Recognition of a DUF3052 domain by a small helical binder

One tryptophan stands out on the surface considered here. It lies on a strand of a bacterial DUF3052 domain-containing protein, the only tryptophan in a site otherwise rich in charged, polar and small hydrophobic residues. Around it are lysines and arginines, a strand lined with valines, and a helix that presents an asparagine and another arginine. A binder must therefore satisfy positive charge and cover hydrophobic surface within a small area. All the structures below, and all the judgements of binding, were computed; nothing was measured.

Target sequence: MASGYSNTPLVQKLGIREGFIIAIVDAPRDNPAALGRLPKGVAVLERLEGPLDLIHFFSREKRSLEVAVPRLKWALETDGLLGVSWPKRSSKIESDLDGNVVREIGLKQDLVDVKVCVVDETWSALKFVFRFHSASHYLPGPSDG

The binder was a 63-residue helical miniprotein, and its second and third helices faced the target.

Starting binder sequence: MSDKEIFERFREFLEKEGLKPFLDLYDDIAFGGGDESLMFMLIDELREDMPEFYERFLEFLKQ

Modelled complex:
Amino acid sequence: MASGYSNTPLVQKLGIREGFIIAIVDAPRDNPAALGRLPKGVAVLERLEGPLDLIHFFSREKRSLEVAVPRLKWALETDGLLGVSWPKRSSKIESDLDGNVVREIGLKQDLVDVKVCVVDETWSALKFVFRFHSASHYLPGPSDG
Amino acid sequence: MSDKEIFERFREFLEKEGLKPFLDLYDDIAFGGGDESLMFMLIDELREDMPEFYERFLEFLKQ
């Protein structure tokens, strides 16, 4: 893969900046380099003890993701970021998730997908923001129907 | 050029250039229904992360 993105590809894609307080949830043990080097002053918490600037959540199951999203949202700052990773079909990890399903789950819970991310050979990701915090008060609210 | 034609050409380009991580994600999205918003975001991913390849893709589209 292109070497220019392998060192910090996901960190930059997720928008992790200096001083962020983040959590990484259910990450696979054999993929510790997914984020690579963290910016200066970033704190990685083991528990969802908010308010957090960013949460990166790994999931293989639709129901698990649906159940988790409200708790993840509650732990985030109002301008916080949620990254959701799911296994690629090519990984052969059993999953009922794909990008379409993950997107639908986020949209139903007042999140807006703003970026799709190539993570590594096993995982893909979608980056979400809060619907109202990502858009002006003056924009129509019902566009996500 | 229609959106479907753009996506088909995008896949051809990804395969030609051997961009396996992008090709894998393209096929994942396409299998799950091929949502056009996700497909455009994947093209944007190429533009942001590999801008030289994105420029080559634009040239590829002219052919």

In the starting model, binder Asp28 hydrogen bonded to the distinctive target residue, Trp86, and lay against Arg89. Binder Leu25 covered Val118 and Ser124, while Met41 and Leu42 lay on the strand around Val116. Binder Glu45, Glu48 and Asp49 paired with Lys13 and Lys115. This design was the first parent, the reference for each new variant until a better one replaced it.

The first variant carried three mutations: arginine in place of Pro21, histidine in place of Gly32 and histidine in place of Asp35. For binding to the target, the set was predicted to be strongly harmful, and the parent was kept. Pro21, on helix 2, had only grazed Lys88 and Val118; Gly32 and Asp35 had made backbone hydrogen bonds to Asn100, and Asp35 had also paired with Arg103. The new side chains could not be placed reliably. One likely problem was arginine's positive charge near Lys88, though the three effects cannot be separated.

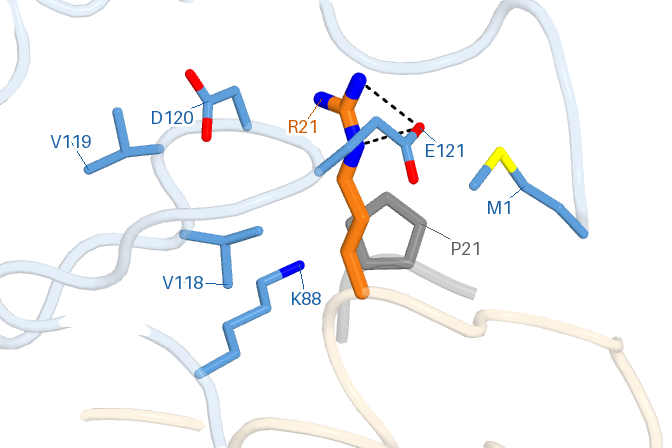
Arginine in place of Pro21, near target residues Lys88, Val118 and Asp120; the old side chain is gray, the new one orange and the target blue. The close-ups each come from a single predicted structure, whose polar contacts are dashed; the text goes by what most predictions agree on, which may be fewer bonds.

The next variant had threonine in place of Ser37, at the start of helix 3. Given this mutation, it was expected to roughly equal the parent in binding the target, and the parent stayed. Serine had made only slight contact with Arg103, whereas threonine hydrogen bonded to it and lay against it. Threonine kept serine's hydroxyl group, which may be why little changed overall.

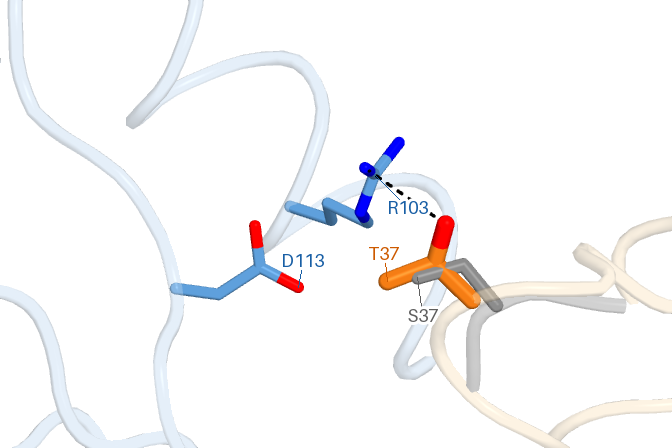
Threonine in place of Ser37, with target residues Arg103 and Asp113.

Another variant combined alanine in place of Pro21, glutamine in place of Ile29 and leucine in place of Phe31, all on helix 2. The predicted outcome was a loss of affinity, so the parent was retained. Ile29 had offered a backbone hydrogen bond to Asn100, and Phe31 had lain against Arg89. None of the replacements had a dependable modelled position. Leucine offered Arg89 neither an aromatic ring nor a charge, which may have contributed.

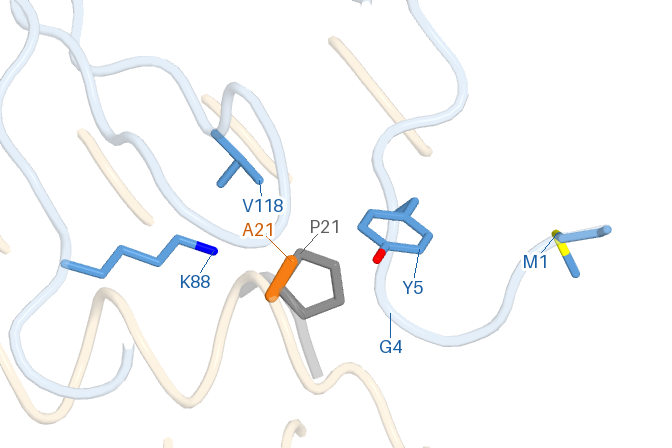
Alanine in place of Pro21, with target residues Tyr5, Lys88 and Val118.

Tyrosine in place of Asp24, valine in place of Leu38 and leucine in place of Met41 came next. Introducing them together into the binder was predicted to lower its affinity for the target, and the parent did not change. Asp24 had sat against Lys88, Leu38 against Gly99, Asn100, Arg103 and Leu126, and Met41 along the strand from Asp113 to Val116. The new contacts were uncertain, but tyrosine had no negative charge to offer Lys88, a plausible part of the loss.

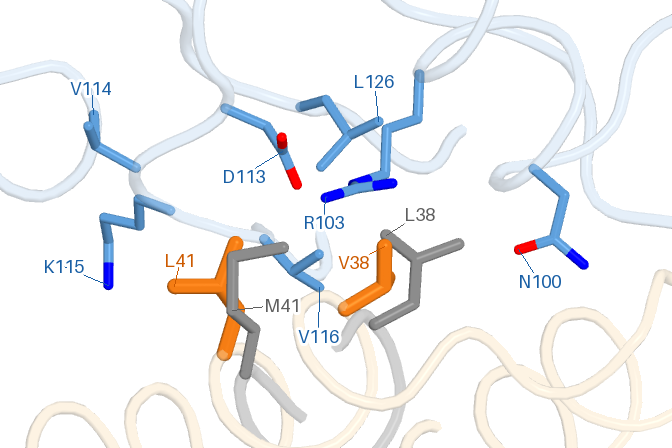
Leucine in place of Met41 and valine in place of Leu38, with target residues Asn100, Arg103, Val116 and Leu126.

A further variant placed lysine at Leu25, tryptophan at Asp28 and aspartate at Met41. The computed verdict on these mutations was greatly reduced binding, and the parent stood. They replaced Leu25's contact with Val118 and Ser124, Asp28's hydrogen bonds to Trp86 and the backbone of Arg89, and Met41's broad cover of the strand. No trustworthy new contacts emerged. Putting charge where two hydrophobic side chains had faced valines probably hurt, although the share of each mutation is unknown.

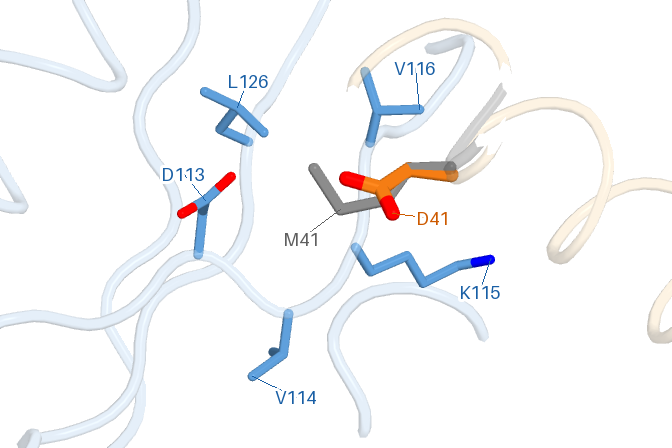
Aspartate in place of Met41, laid onto the parent's pose, with target residues Asp113, Lys115 and Val116.

Leucine in place of Gly32, near the end of helix 2, was then tried alone. For binding to the target, this mutation was predicted to be harmful, and the parent was kept. The glycine's backbone had hydrogen bonded to Asn100; leucine lost that bond and only skimmed Asp98 and Asn100. A bulky, nonpolar side chain probably suited these polar neighbors poorly.

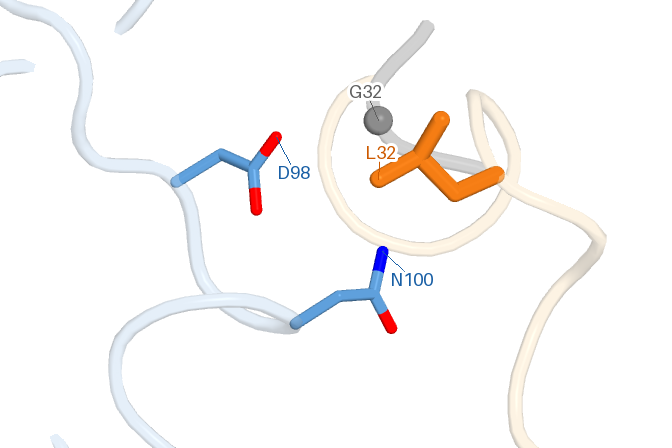
Leucine in place of Gly32, with target residues Asp98 and Asn100.

Lysine in place of Leu42, on helix 3, was also a single mutation. Given this change, the variant was expected to fall far short of the parent, which remained in use. Leucine had covered Val116, whereas lysine had no reliable modelled contact. A charged group in place of a hydrophobic one beside valine is the likely reason.

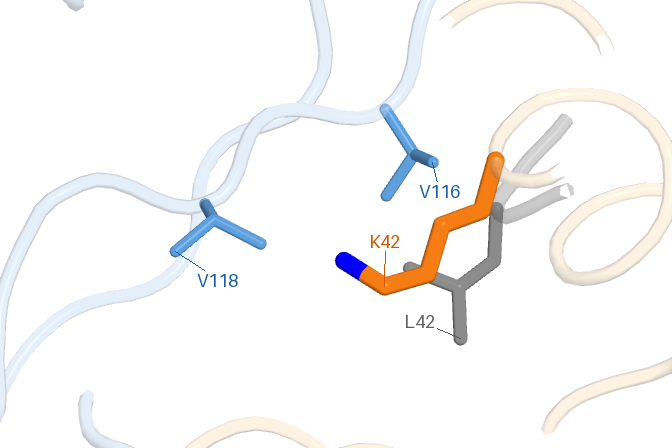
Lysine in place of Leu42, laid onto the parent's pose, with target residues Val116 and Val118.

Tryptophan in place of Asp35 was paired with serine in place of Met41. The predicted outcome was a loss of affinity, and the parent was unchanged. Asp35, in the loop between helices 2 and 3, had held Asn100 through its backbone and paired with Arg103; Met41 had covered Asp113 to Val116. Neither replacement settled convincingly. Serine was too small and polar to replace methionine's hydrophobic cover, but tryptophan may also have contributed.

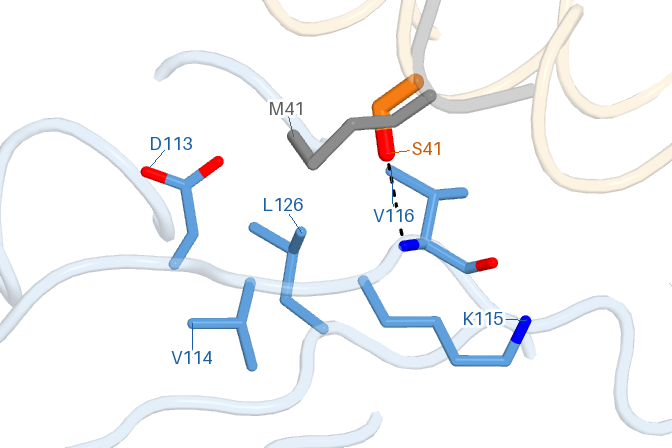
Serine in place of Met41, with target residues Val114, Lys115, Val116 and Leu126.

Alanine in place of Gly32 tested a much smaller addition at that position. Introducing it was predicted to lower the binder's affinity for the target, and the parent stayed. Alanine kept the backbone hydrogen bond to Asn100 and touched that residue, but the hydrogen bonds from Asp28 to Trp86 and from the backbones of Ile29 and Asp35 to Asn100 disappeared. Even one added methyl group may have been too much here.

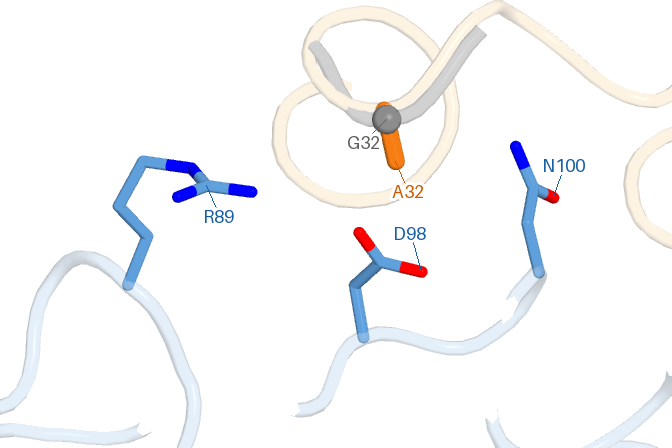
Alanine in place of Gly32, with target residues Arg89, Asp98 and Asn100.

Phenylalanine in place of Leu25, aspartate in place of Phe31 and glutamine in place of Met50 formed the next variant. The computed verdict on the set was improved binding, and it became the new parent. Phe25 lay against Trp86, Val116 and Ser124; Asp31 formed a salt bridge with Arg89, where phenylalanine had only made contact; and Gln50 hydrogen bonded to the backbone of Tyr5, whereas methionine had touched Ala2. The acid opposite Arg89 offers one reasonable explanation, but no single mutation can claim the gain.

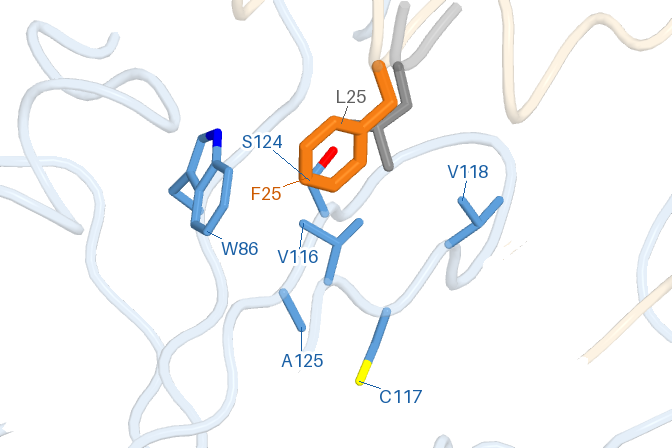
Phenylalanine in place of Leu25, with target residues Trp86, Val116 and Ser124.

On this parent, glutamate in place of Asp31 was combined with glutamate in place of Phe53, on helix 4. For binding to the target, the pair was predicted to be inconsequential, and the parent was kept. Glu31 preserved the salt bridge with Arg89, while Glu53 gave up phenylalanine's contact with Ser3 and Gly4. The retained negative charge at position 31 may explain much of the similarity.

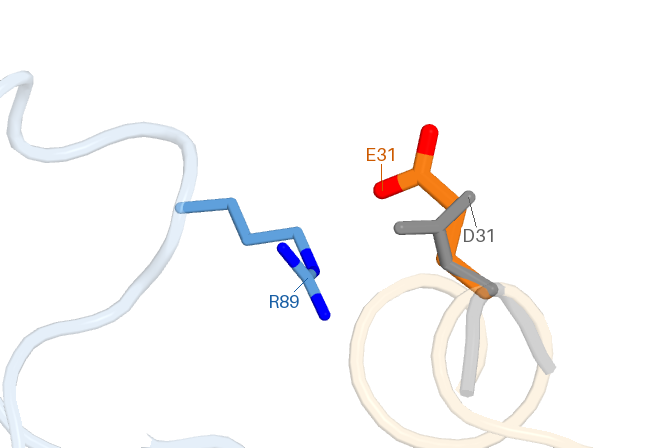
Glutamate in place of Asp31, with target residue Arg89.

The following variant had phenylalanine in place of Asp28 and tryptophan in place of Glu48. Given these mutations, it was expected to fall far short of the parent, which was retained. Asp28 had hydrogen bonded to Trp86 and to the backbone of Gly99, and Glu48 had paired with Lys115. The model gave no secure placement for either aromatic residue. Both mutations removed a negative charge from the interface, a probable cost that cannot be divided between them.

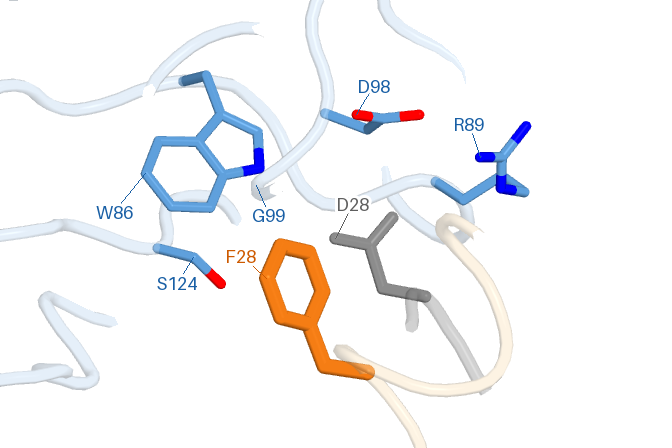
Phenylalanine in place of Asp28, with target residues Trp86, Arg89, Asp98 and Gly99.

Leucine in place of Pro21 was then tested alone. The predicted outcome was a large gain of affinity, and this variant became the parent. Proline had touched only Tyr5, whereas leucine reached Gly4, Tyr5, Ser6, Val118 and Asp120, and Leu42 regained its contact with Val116. The larger hydrophobic side chain probably helped by covering more of the surface.

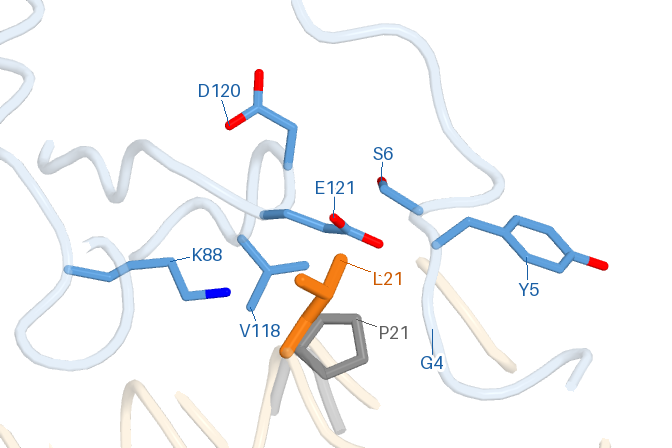
Leucine in place of Pro21, with target residues Gly4, Tyr5, Val118 and Asp120.

Valine in place of Ser37 was another single mutation. Introducing it was predicted to lower the binder's affinity for the target, so the parent remained. Valine made fuller contact with Arg103 than serine had, but Leu42 lost Val116. Valine could not hydrogen bond through its side chain, which made it a doubtful partner for a charged arginine.

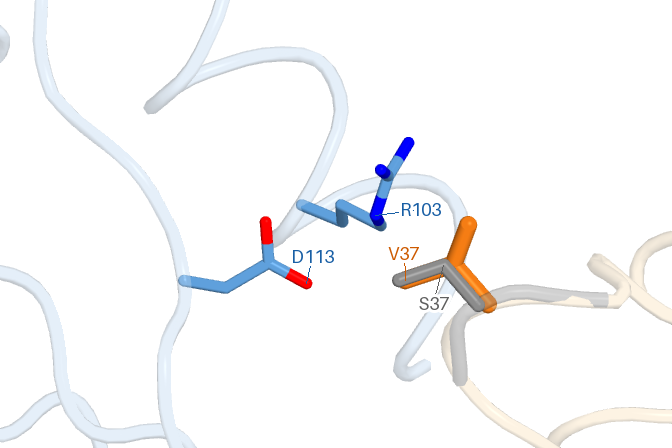
Valine in place of Ser37, with target residues Arg103 and Asp113.

Glutamate in place of Asp28 came with asparagine in place of Asp35. The computed verdict on the two was improved binding, and together they formed the new parent. Glu28 kept the hydrogen bond to Trp86, bonded to the backbone of Arg89, touched Asp98 and added a backbone hydrogen bond to Asn100. Asn35 still lay against Arg103 but lost its salt bridge. Glutamate's extra length, with its charge unchanged, may have helped; asparagine's share is unresolved.

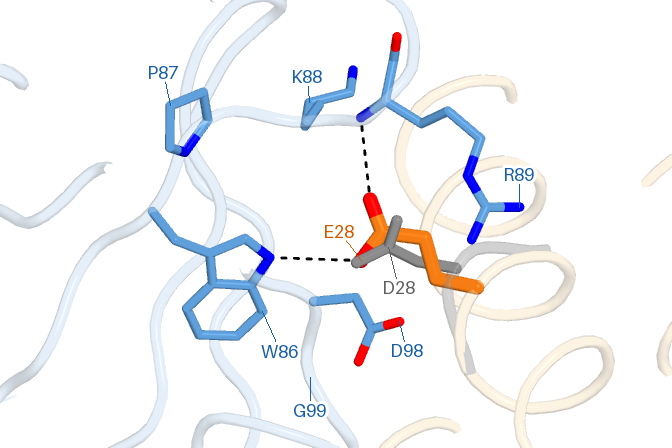
Glutamate in place of Asp28, with target residues Trp86, Arg89, Asp98 and Gly99.

One variant returned aspartate to position 28, in place of Glu28, and added valine in place of Ser37 and tyrosine in place of Met39. For binding to the target, the set was predicted to be harmful, and the parent was kept. Asp28 still bonded to Trp86 but lost its contacts with Arg89; Val37 lay against Arg103, and position 39 had no steady contact before or after. Valine had already looked unfavorable alone, so the loss cannot be assigned to the shorter acid.

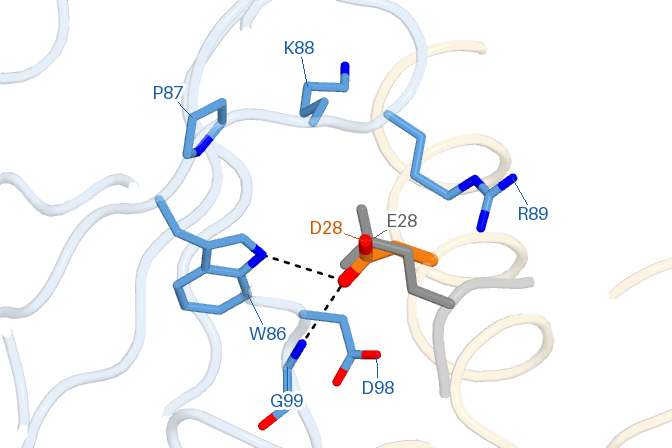
Aspartate in place of Glu28, with target residues Trp86, Arg89, Asp98 and Gly99.

Another variant had serine in place of Gly18, in a loop, and lysine in place of Glu48. Given these mutations, it was expected to fall short of the parent, which was not replaced. Gly18 had barely met Ser3, and serine made no lasting contact. Glu48 had paired with Lys115; lysine brought like charge close to it, the more probable source of trouble.

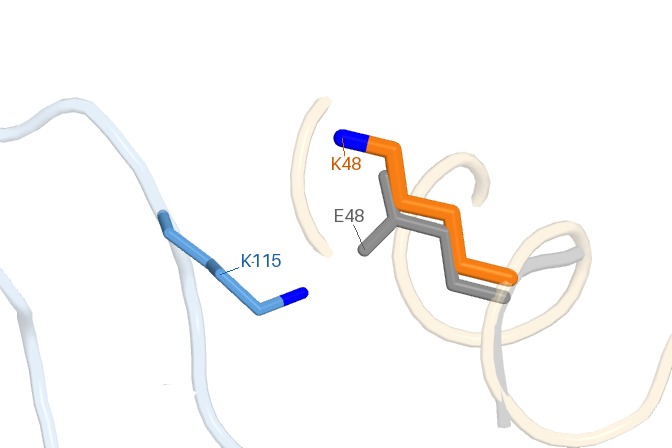
Lysine in place of Glu48, with target residue Lys115.

That left as the best design the parent with Leu21, Phe25, Glu28, Asp31, Asn35 and Gln50, predicted to bind far better than the starting binder.

Final binder sequence: MSDKEIFERFREFLEKEGLKLFLDFYDEIADGGGNESLMFMLIDELREDQPEFYERFLEFLKQ

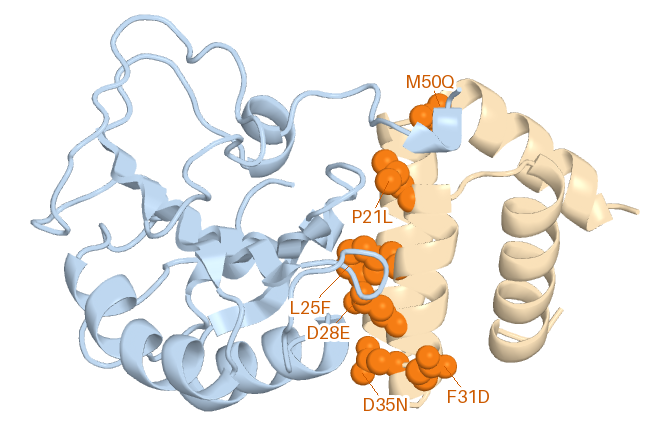
The whole final complex, with the target pale blue, the binder pale orange and the side chains that differ from the start shown as orange spheres.

For this target, the predictions favor a binder whose second helix alternates hydrophobic cover with negative charge. Position 21 wants a sizeable hydrophobic side chain: leucine there gave a large predicted gain by itself, while arginine and alanine appeared only in losing sets. Phenylalanine at 25 suits the surface around Trp86 and Val116, though its gain was shared. Position 28 calls for an acid that can reach Trp86 and the backbone of Arg89; glutamate looks preferable to aspartate, but that comparison was never isolated. An acid at 31 answers Arg89, with aspartate and glutamate appearing similar. Position 32 should stay glycine, since even alanine was predicted to weaken binding.

On the third helix, Leu42 should stay hydrophobic against Val116, and Met41 is best kept, because every set that replaced it lost. Position 37 favors a small side chain with a hydroxyl group near Arg103. Acids at 45, 48 and 49 answer Lys13 and Lys115; of these only 48 was varied, and both sets that changed it lost. Asparagine at 35 and glutamine at 50 are compatible with strong predicted binding, but their own contributions remain unsettled. What to avoid is added positive charge near Lys88 or Lys115, charge against the valines, and bulk at Gly32.